# Side-chain changes in a nanobody directed at a nitrite reductase subunit

The target was the small subunit of assimilatory nitrite reductase [NAD(P)H] from Paenibacillaceae.

Target sequence: MLHPVAEQLVCFYEIGNIDDFPKKVGRVVCVEETEVALFRLDDDQFYAVANRNPHPRGGTLVDGIVSDLFLYDPLYDWKISLVDGTVQAPDRGQVEVYPVVVEGKTVKLGLPACDNFLS

Starting nanobody (VHH), numbered sequentially along the chain: EVQLVESGGGVVQPGGSLRLSCVASRINIEYSFMAWYRQTPGNQRDWLATIQVLDNTVYADSVKGRFTVSRDNAKNTVYLQMNSLRPEDTALYYCRDIVRQYWGQGTLVTVSS

Folding the sequences together gives this model.
């Protein structure tokens, strides 16, 4: 049985079929005013980060190059962990990450702070 | 408010094993990425292992094969099983909800003879 306060729940939104997402090519996904850069790595492995470059000059992340579990941003060559959104030394920063679940062929994106307990 | 509380740290001899626990309150860990990190004095926190939704796990190369992350959703608890411990594993170990960016207070692991 679950014990959470509902404002801390994660809600999953269906965003497409696994076949809609080419491997190692970023895709922009927008759900509930949240713009996400989605990356499909190995077969069922997806990673999602906010599509906002943590660099002070800004920009997006979706056009970055993926190698192993890292995203190299398209503008400043910052190395960002897809697992936890941290910018790797010697640089510093953080980007939000979002859970992705694949059930069958359906890809779902999780967003925190959904209002599930009111329904 | 959200709380993550680690426990199970202590002193262990090289080659030994230890299991850490992280009990979460006011969030449901089943639908998040829960992770373990460690930190030595003067250094940044190092990512070790993550357990994702549907129990997919990912490990840093430095601990792969020795550490295992798992969880018990009924107890809202994440575990880190640490085997074949080395003096270099001595650190303060933190639990983190990556999605919501909450950290625990840490539990100290000391590996020494």
């Amino acid at each position: 049985m679950l014990h959470p306060v509902a404002e801390q729940l994660v809600c999953f939104y269906e965003i497409g079929n696994i076949d809609d997402f080419p491997k190692k090519v970023g895709r922009v996904v927008c759900v509930e005013e949240t713009e996400v850069a989605l990356f499909r790595l190995d077969d069922d492995q997806f990673y999602a980060v906010a599509n906002r470059n943590p660099h002070p000059r800004g920009g997006t992340l979706v056009d970055g190059i993926v190698s192993d579990l890292f995203l190299y941003d398209p503008l400043y060559d910052w190395k960002i962990s897809l697992v936890d959104g941290t910018v790797q030394a010697p640089d510093r920063g953080q980007v939000e990450v979002y859970p992705v679940v694949v059930e069958g062929k359906t890809v779902k994106l999780g967003l925190p702070a959904c209002d599930n307990f009111l329904s | 408010e959200v709380q993550l509380v680690e426990s199970g740290g202590g002193v262990v001899q090289p080659g030994g094993s230890l299991r850490l626990s992280c009990v979460a309150s006011r969030i449901n860990i089943e639908y998040s990425f829960m992770a373990w990190y460690r930190q030595t004095p003067g250094n940044q926190r190092d990512w070790l292992a993550t357990i994702q939704v549907l129990d997919n796990t990912v490990y840093a190369d430095s601990v792969k094969g020795r550490f295992t992350v798992s969880r018990d959703n009924a107890k809202n608890t994440v575990y880190l099983q640490m085997n074949s411990l080395r003096p270099e594993d001595t650190a303060l170990y933190y639990c983190r909800d990556i999605v919501r960016q909450y950290w625990g207070q840490g539990t100290l692991v000391t590996v020494s003879s």

Every structure and outcome here reflects how a prediction model saw the interface, and none was measured in a laboratory.

1. The change V99I, in the binder's CDR3, was favored by the calculation over the starting design. Val99 had rested against target Pro99, whereas isoleucine, larger by one carbon, also reached target Val97 and Tyr98. Fuller coverage of this hydrophobic patch probably explained the gain. The variant became the best design so far.

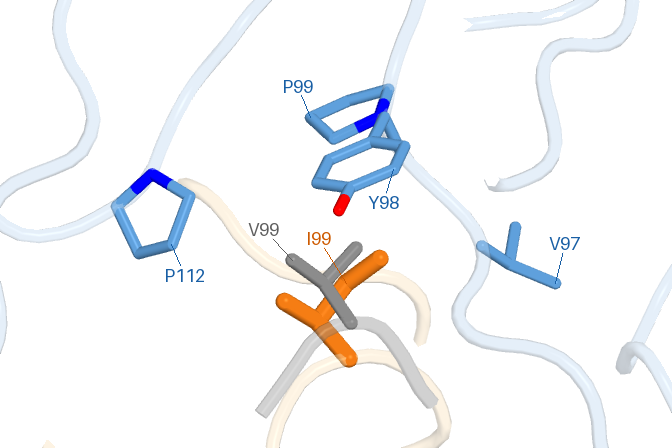
V99I beside target Val97, Tyr98 and Pro99, with the old side chain in gray, the new one in orange and target residues in blue. Each close-up shows one of several predicted models, with close polar atoms joined by dashes; some don't hold up in repeat predictions, and the text doesn't count them.

2. With R26L, in CDR1, the modelled interaction stayed about as strong as before. Binder Arg26 had only grazed target Val5 and Ala6, and leucine made similarly faint contact with Pro4, Ala6 and Glu7. Neither a charged nor a hydrophobic side chain seemed to gain much from the target's N-terminal segment, and Arg26 was retained.

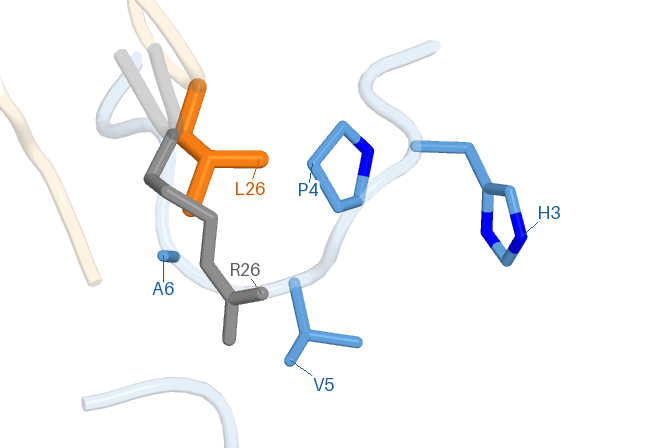
R26L near target His3, Pro4, Val5 and Ala6.

3. Q52L+R96W, which altered CDR2 and CDR3 together, came out far behind in the prediction and was dropped. Binder Gln52 had lain loosely against target Gln45 and Tyr47, while Arg96 had formed a salt bridge with target Asp84 and a hydrogen bond to Gln94. The variant could not be placed reliably on the target. Replacing the charged arginine with a bulky, neutral ring system was a plausible cause, but this round did not separate the two changes.

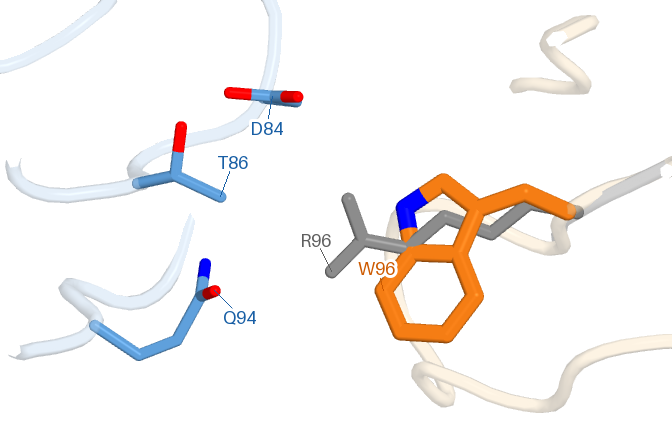
R96W near target Asp84, Thr86 and Gln94, with the variant laid onto the earlier design's pose.

4. R26F+V58A was predicted to bind much more weakly than the best design so far. The binder shifted on the target, and its residue 26 exchanged light contact with Val5 and Ala6 for light contact with Met1. In CDR2, Val58 had skimmed target Tyr47, Leu69 and Val83, whereas the smaller alanine skimmed Gln45 and Tyr47. These marginal contacts did not reveal which change was responsible, and neither was kept.

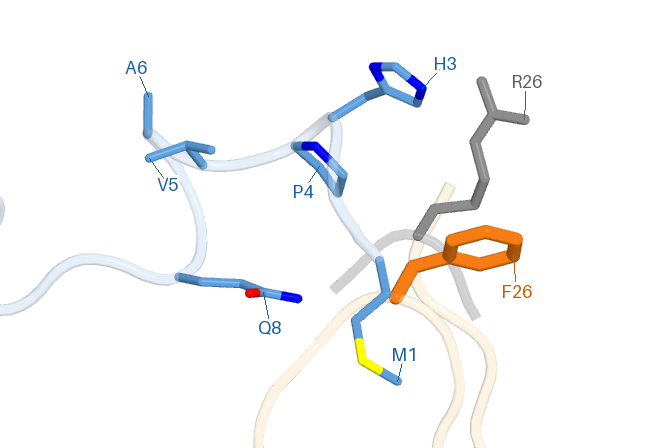
R26F among target N-terminal residues including Met1, Val5 and Ala6.

5. The calculation strongly disfavored V58F. Phenylalanine pressed against target Leu69 and Val83, which valine had only brushed, and binder Phe33 gained contact with target Tyr98. The contacts therefore did not explain the loss, although the large ring may have been hard to accommodate. More contact did not guarantee a better prediction, and Val58 stayed.

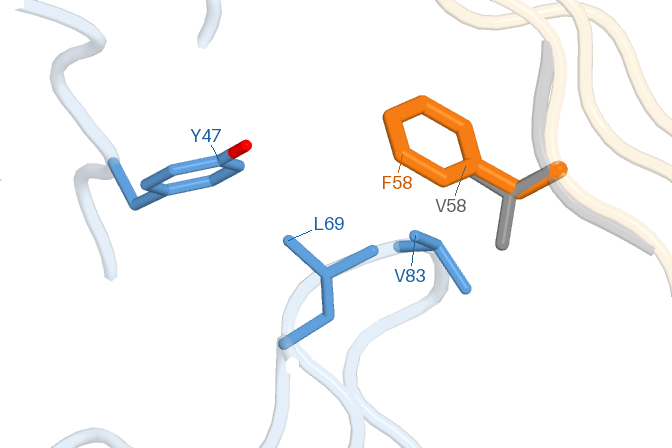
V58F beside target Tyr47, Leu69 and Val83, with the old binder laid onto the new pose.

6. The modelled interaction got weaker with R96K. Lysine preserved the positive charge but found no lasting partner, so the salt bridge to target Asp84 and the hydrogen bond to Gln94 both disappeared. This suggested that the site needed the reach of arginine and its flat guanidinium group, which can donate hydrogen bonds in several directions. The binder kept Arg96.

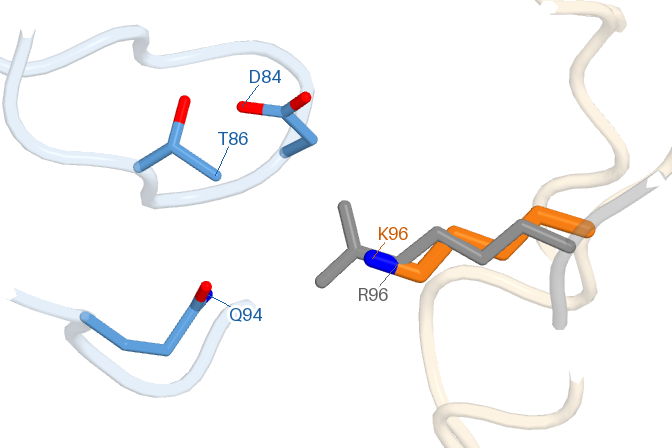
R96K beside target Asp84, Thr86 and Gln94.

7. I99L came out about level with the best design so far in the prediction. Leucine held on to target Val97 and Pro99 but not Tyr98, while binder Gln101 picked up contact with target Gln94. The patch appeared to accept either shape of a hydrophobic side chain of this size. Ile99 remained in the design.

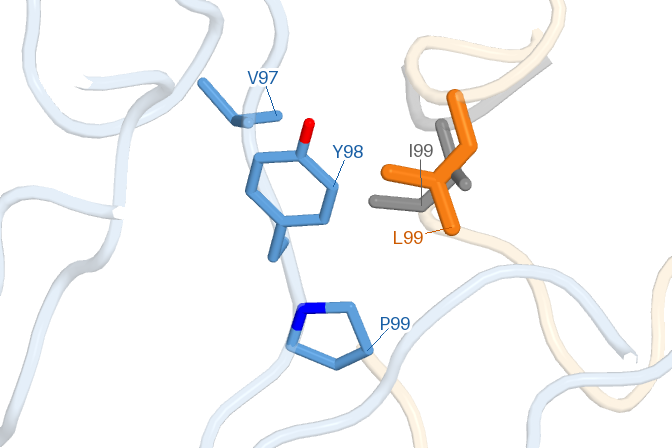
I99L against target Val97, Tyr98 and Pro99.

8. L54K, in CDR2, was neither favored nor disfavored by the calculation. Leucine had lain against target Val101, whereas lysine lay along target Glu103 and formed a salt bridge with it. A hydrophobic contact had apparently been traded for a charged one of similar worth, perhaps because pairing charges costs them some of their hydration. The change was not carried forward.

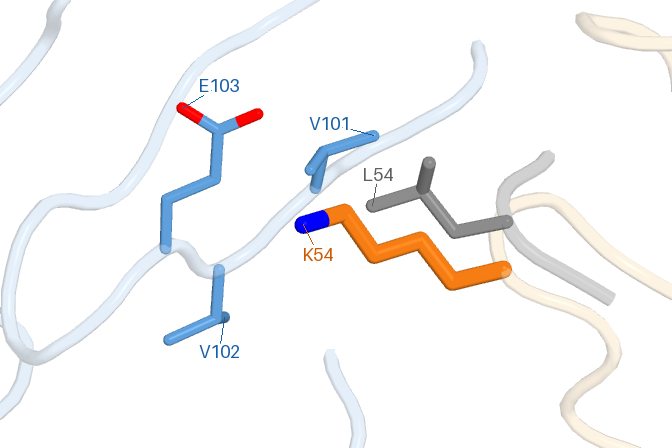
L54K near target Val101, Val102 and Glu103.

9. I99T made the modelled interaction far weaker and was discarded. Isoleucine had covered target Val97, Tyr98 and Pro99, but with threonine the model found no dependable arrangement of the complex. Threonine is close in shape to the original valine, with a hydroxyl replacing a methyl group. Taken with rounds 1 and 7, this pointed to a need for nonpolar surface at binder position 99.

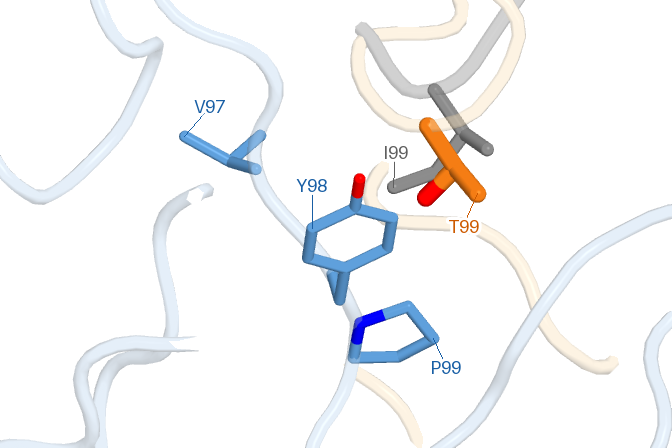
I99T with target Val97, Tyr98 and Pro99.

10. R26T+R96E was heavily disfavored by the calculation, and neither change was retained. The binder's placement became too uncertain to assign new contacts. In the earlier pose, glutamate would have put a negative charge near target Asp84, the former salt-bridge partner of binder Arg96. That seemed a likelier cause than losing the faint contacts of binder Arg26, though neither change was tested alone.

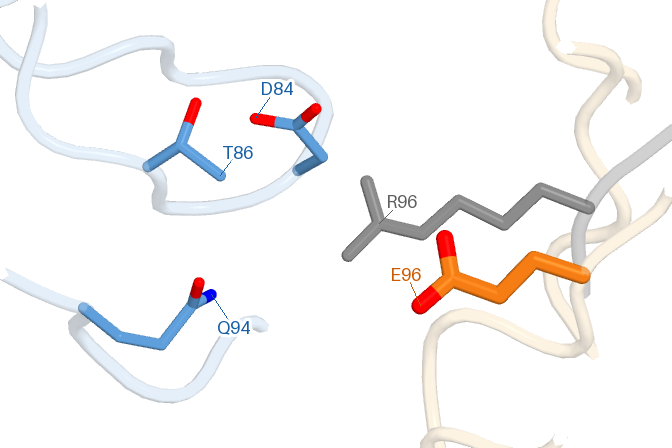
R96E with target Asp84, Thr86 and Gln94.

11. The variant carrying I98L, in CDR3, was predicted to bind more weakly. Isoleucine had sat against target Asp84, and leucine touched both Asp84 and Val83, so no lost contact accounted for the result. Moving the branch point of the side chain may have made the fit around Asp84 less comfortable. Binder Ile98 was kept.

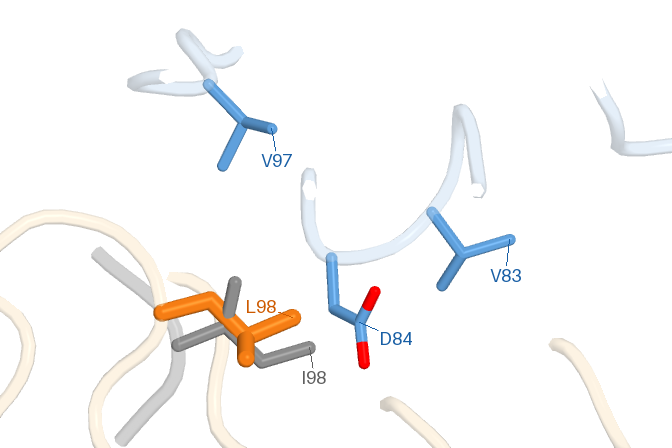
I98L beside target Val83, Asp84 and Val97.

12. N28R, in CDR1, left the prediction essentially unchanged. Asparagine had scarcely reached target Glu7, whereas arginine lay against it and added a hydrogen bond involving the backbone. As in round 2, contact with the target's N-terminal segment seemed to count for little, and the binder retained Asn28.

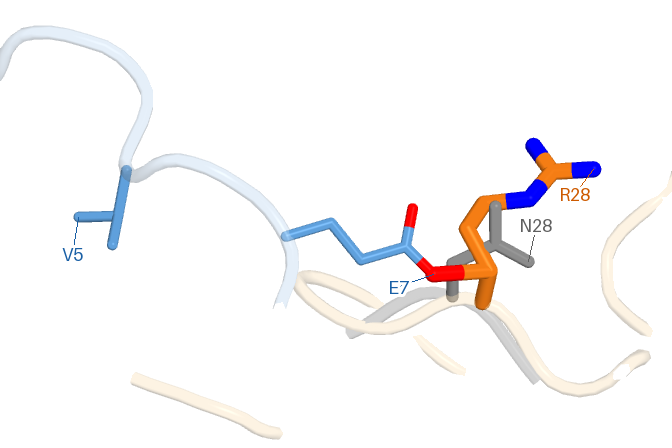
N28R near target Val5 and Glu7.

13. With Q52R, the binder was predicted to bind much more tightly. Glutamine had made only glancing contact with target Gln45 and Tyr47. Arginine formed hydrogen bonds to the backbone of target Phe46 and to Tyr47, and also lay against that tyrosine. Elsewhere, binder Phe33 gained contact with target Tyr98, and binder Gln101 with target Gln94. The longer side chain probably anchored CDR2 by bringing hydrogen-bond donors within reach of this strand. The variant, carrying V99I+Q52R, became the best design so far.

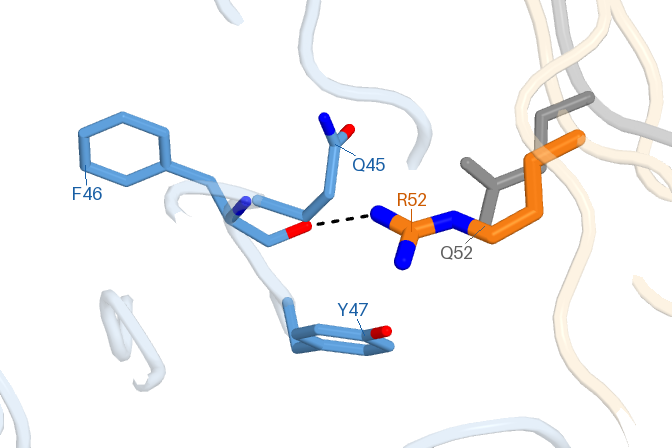
Q52R beside target Gln45, Phe46 and Tyr47.

14. F33N+L54Q came out ahead in the prediction, and both changes entered the best design so far. In CDR1, Phe33 had covered target Val97, Tyr98 and Pro99, whereas asparagine only brushed Val97 and Pro99. In CDR2, Gln54 preserved leucine's contact with target Val101 and added a hydrogen bond to the backbone of Val102. Binder Val58 and Ile98 gained contact with target Val83 and Val97, respectively, while binder Tyr31 and Gln101 lost contact with target Val10 and Gln94. The new hydrogen bond may have helped, or removing the ring may have let neighboring residues settle closer, but neither change could be credited alone.

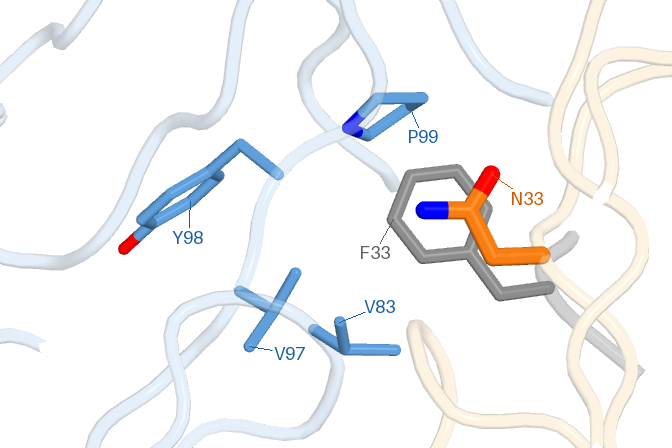
F33N near target Val83, Val97, Tyr98 and Pro99.

15. V58I made no appreciable difference to the predicted binding. Valine by now rested on target Leu69 and Val83, and isoleucine rested on Tyr47 and Val83. Contacts also appeared between binder Tyr31, Ile99 and Arg100 and target Val10, Pro112 and Gln8, respectively. The position seemed to tolerate one extra carbon, in contrast to the aromatic ring tried on an earlier design in round 5. Val58 was left in place.

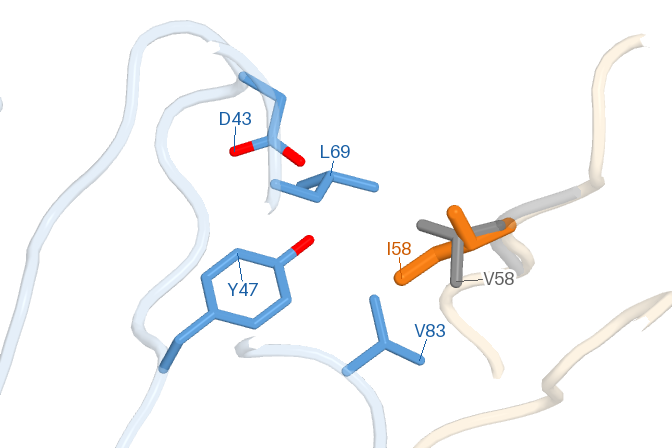
V58I beside target Tyr47, Leu69 and Val83.

16. R52P fell behind in the prediction and was not kept. Proline made no consistent contact with the target, giving up arginine's hydrogen bond to the Phe46 backbone and its packing against Tyr47. Binder Val53 also lost contact with target Pro99, and binder Asn56 with target Gln45. Proline cannot donate a hydrogen bond and restricts the backbone, so it may have both removed an anchor and disturbed the rest of CDR2.

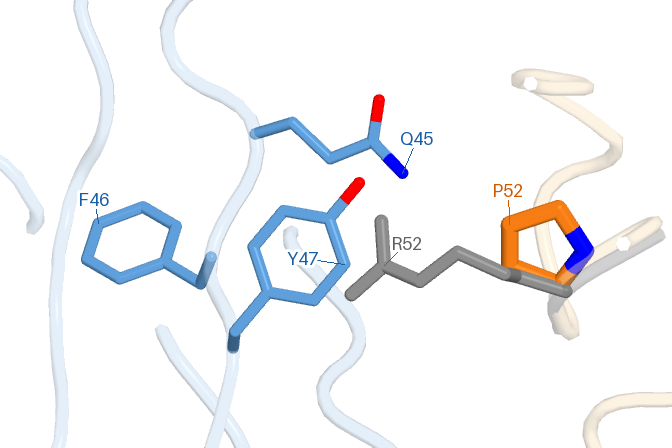
R52P beside target Gln45, Phe46 and Tyr47.

The best design overall came from round 14 and carried F33N+Q52R+L54Q+V99I. It was predicted to bind much more tightly than the starting nanobody, and its interface was modelled with confidence.

Final sequence: EVQLVESGGGVVQPGGSLRLSCVASRINIEYSNMAWYRQTPGNQRDWLATIRVQDNTVYADSVKGRFTVSRDNAKNTVYLQMNSLRPEDTALYYCRDIIRQYWGQGTLVTVSS

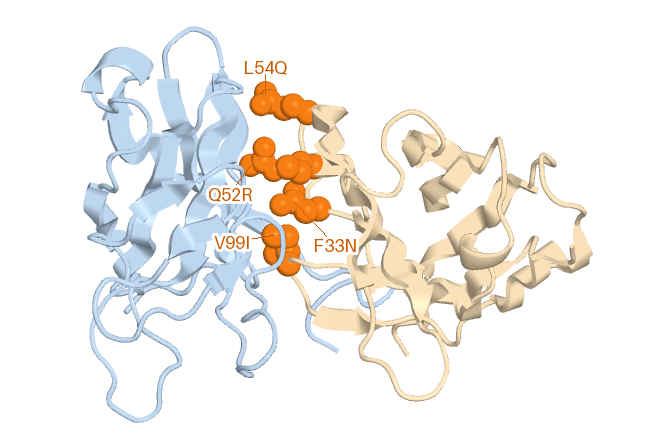
The whole final complex, with the target in pale blue, the binder in pale orange and the side chains that differ from the start as orange spheres.

Against this target, the predictions favored a binder with two well-placed arginines and a hydrophobic CDR3 contact. Binder Arg96 paired with target Asp84 and Gln94, a role that even lysine did not fill, and Arg52 engaged the target's Phe46 backbone and Tyr47. At binder position 99, isoleucine or leucine suited the patch around target Val97 and Pro99.

Around these anchors, the calculation preferred isoleucine to leucine at binder position 98 and accepted valine or isoleucine at 58, both near target Val83. It favored binder Asn33 and Gln54 as a pair. Framework Tyr37 hydrogen-bonded to target Asp84, and binder Trp47 and Thr50 lay against target Val83, although these positions were never varied.

The predictions disfavored replacing binder Arg96, or placing threonine at 99, phenylalanine at 58 or proline at 52. They gave no clear reward for added contact with the target's N-terminal segment or for a salt bridge to its Glu103.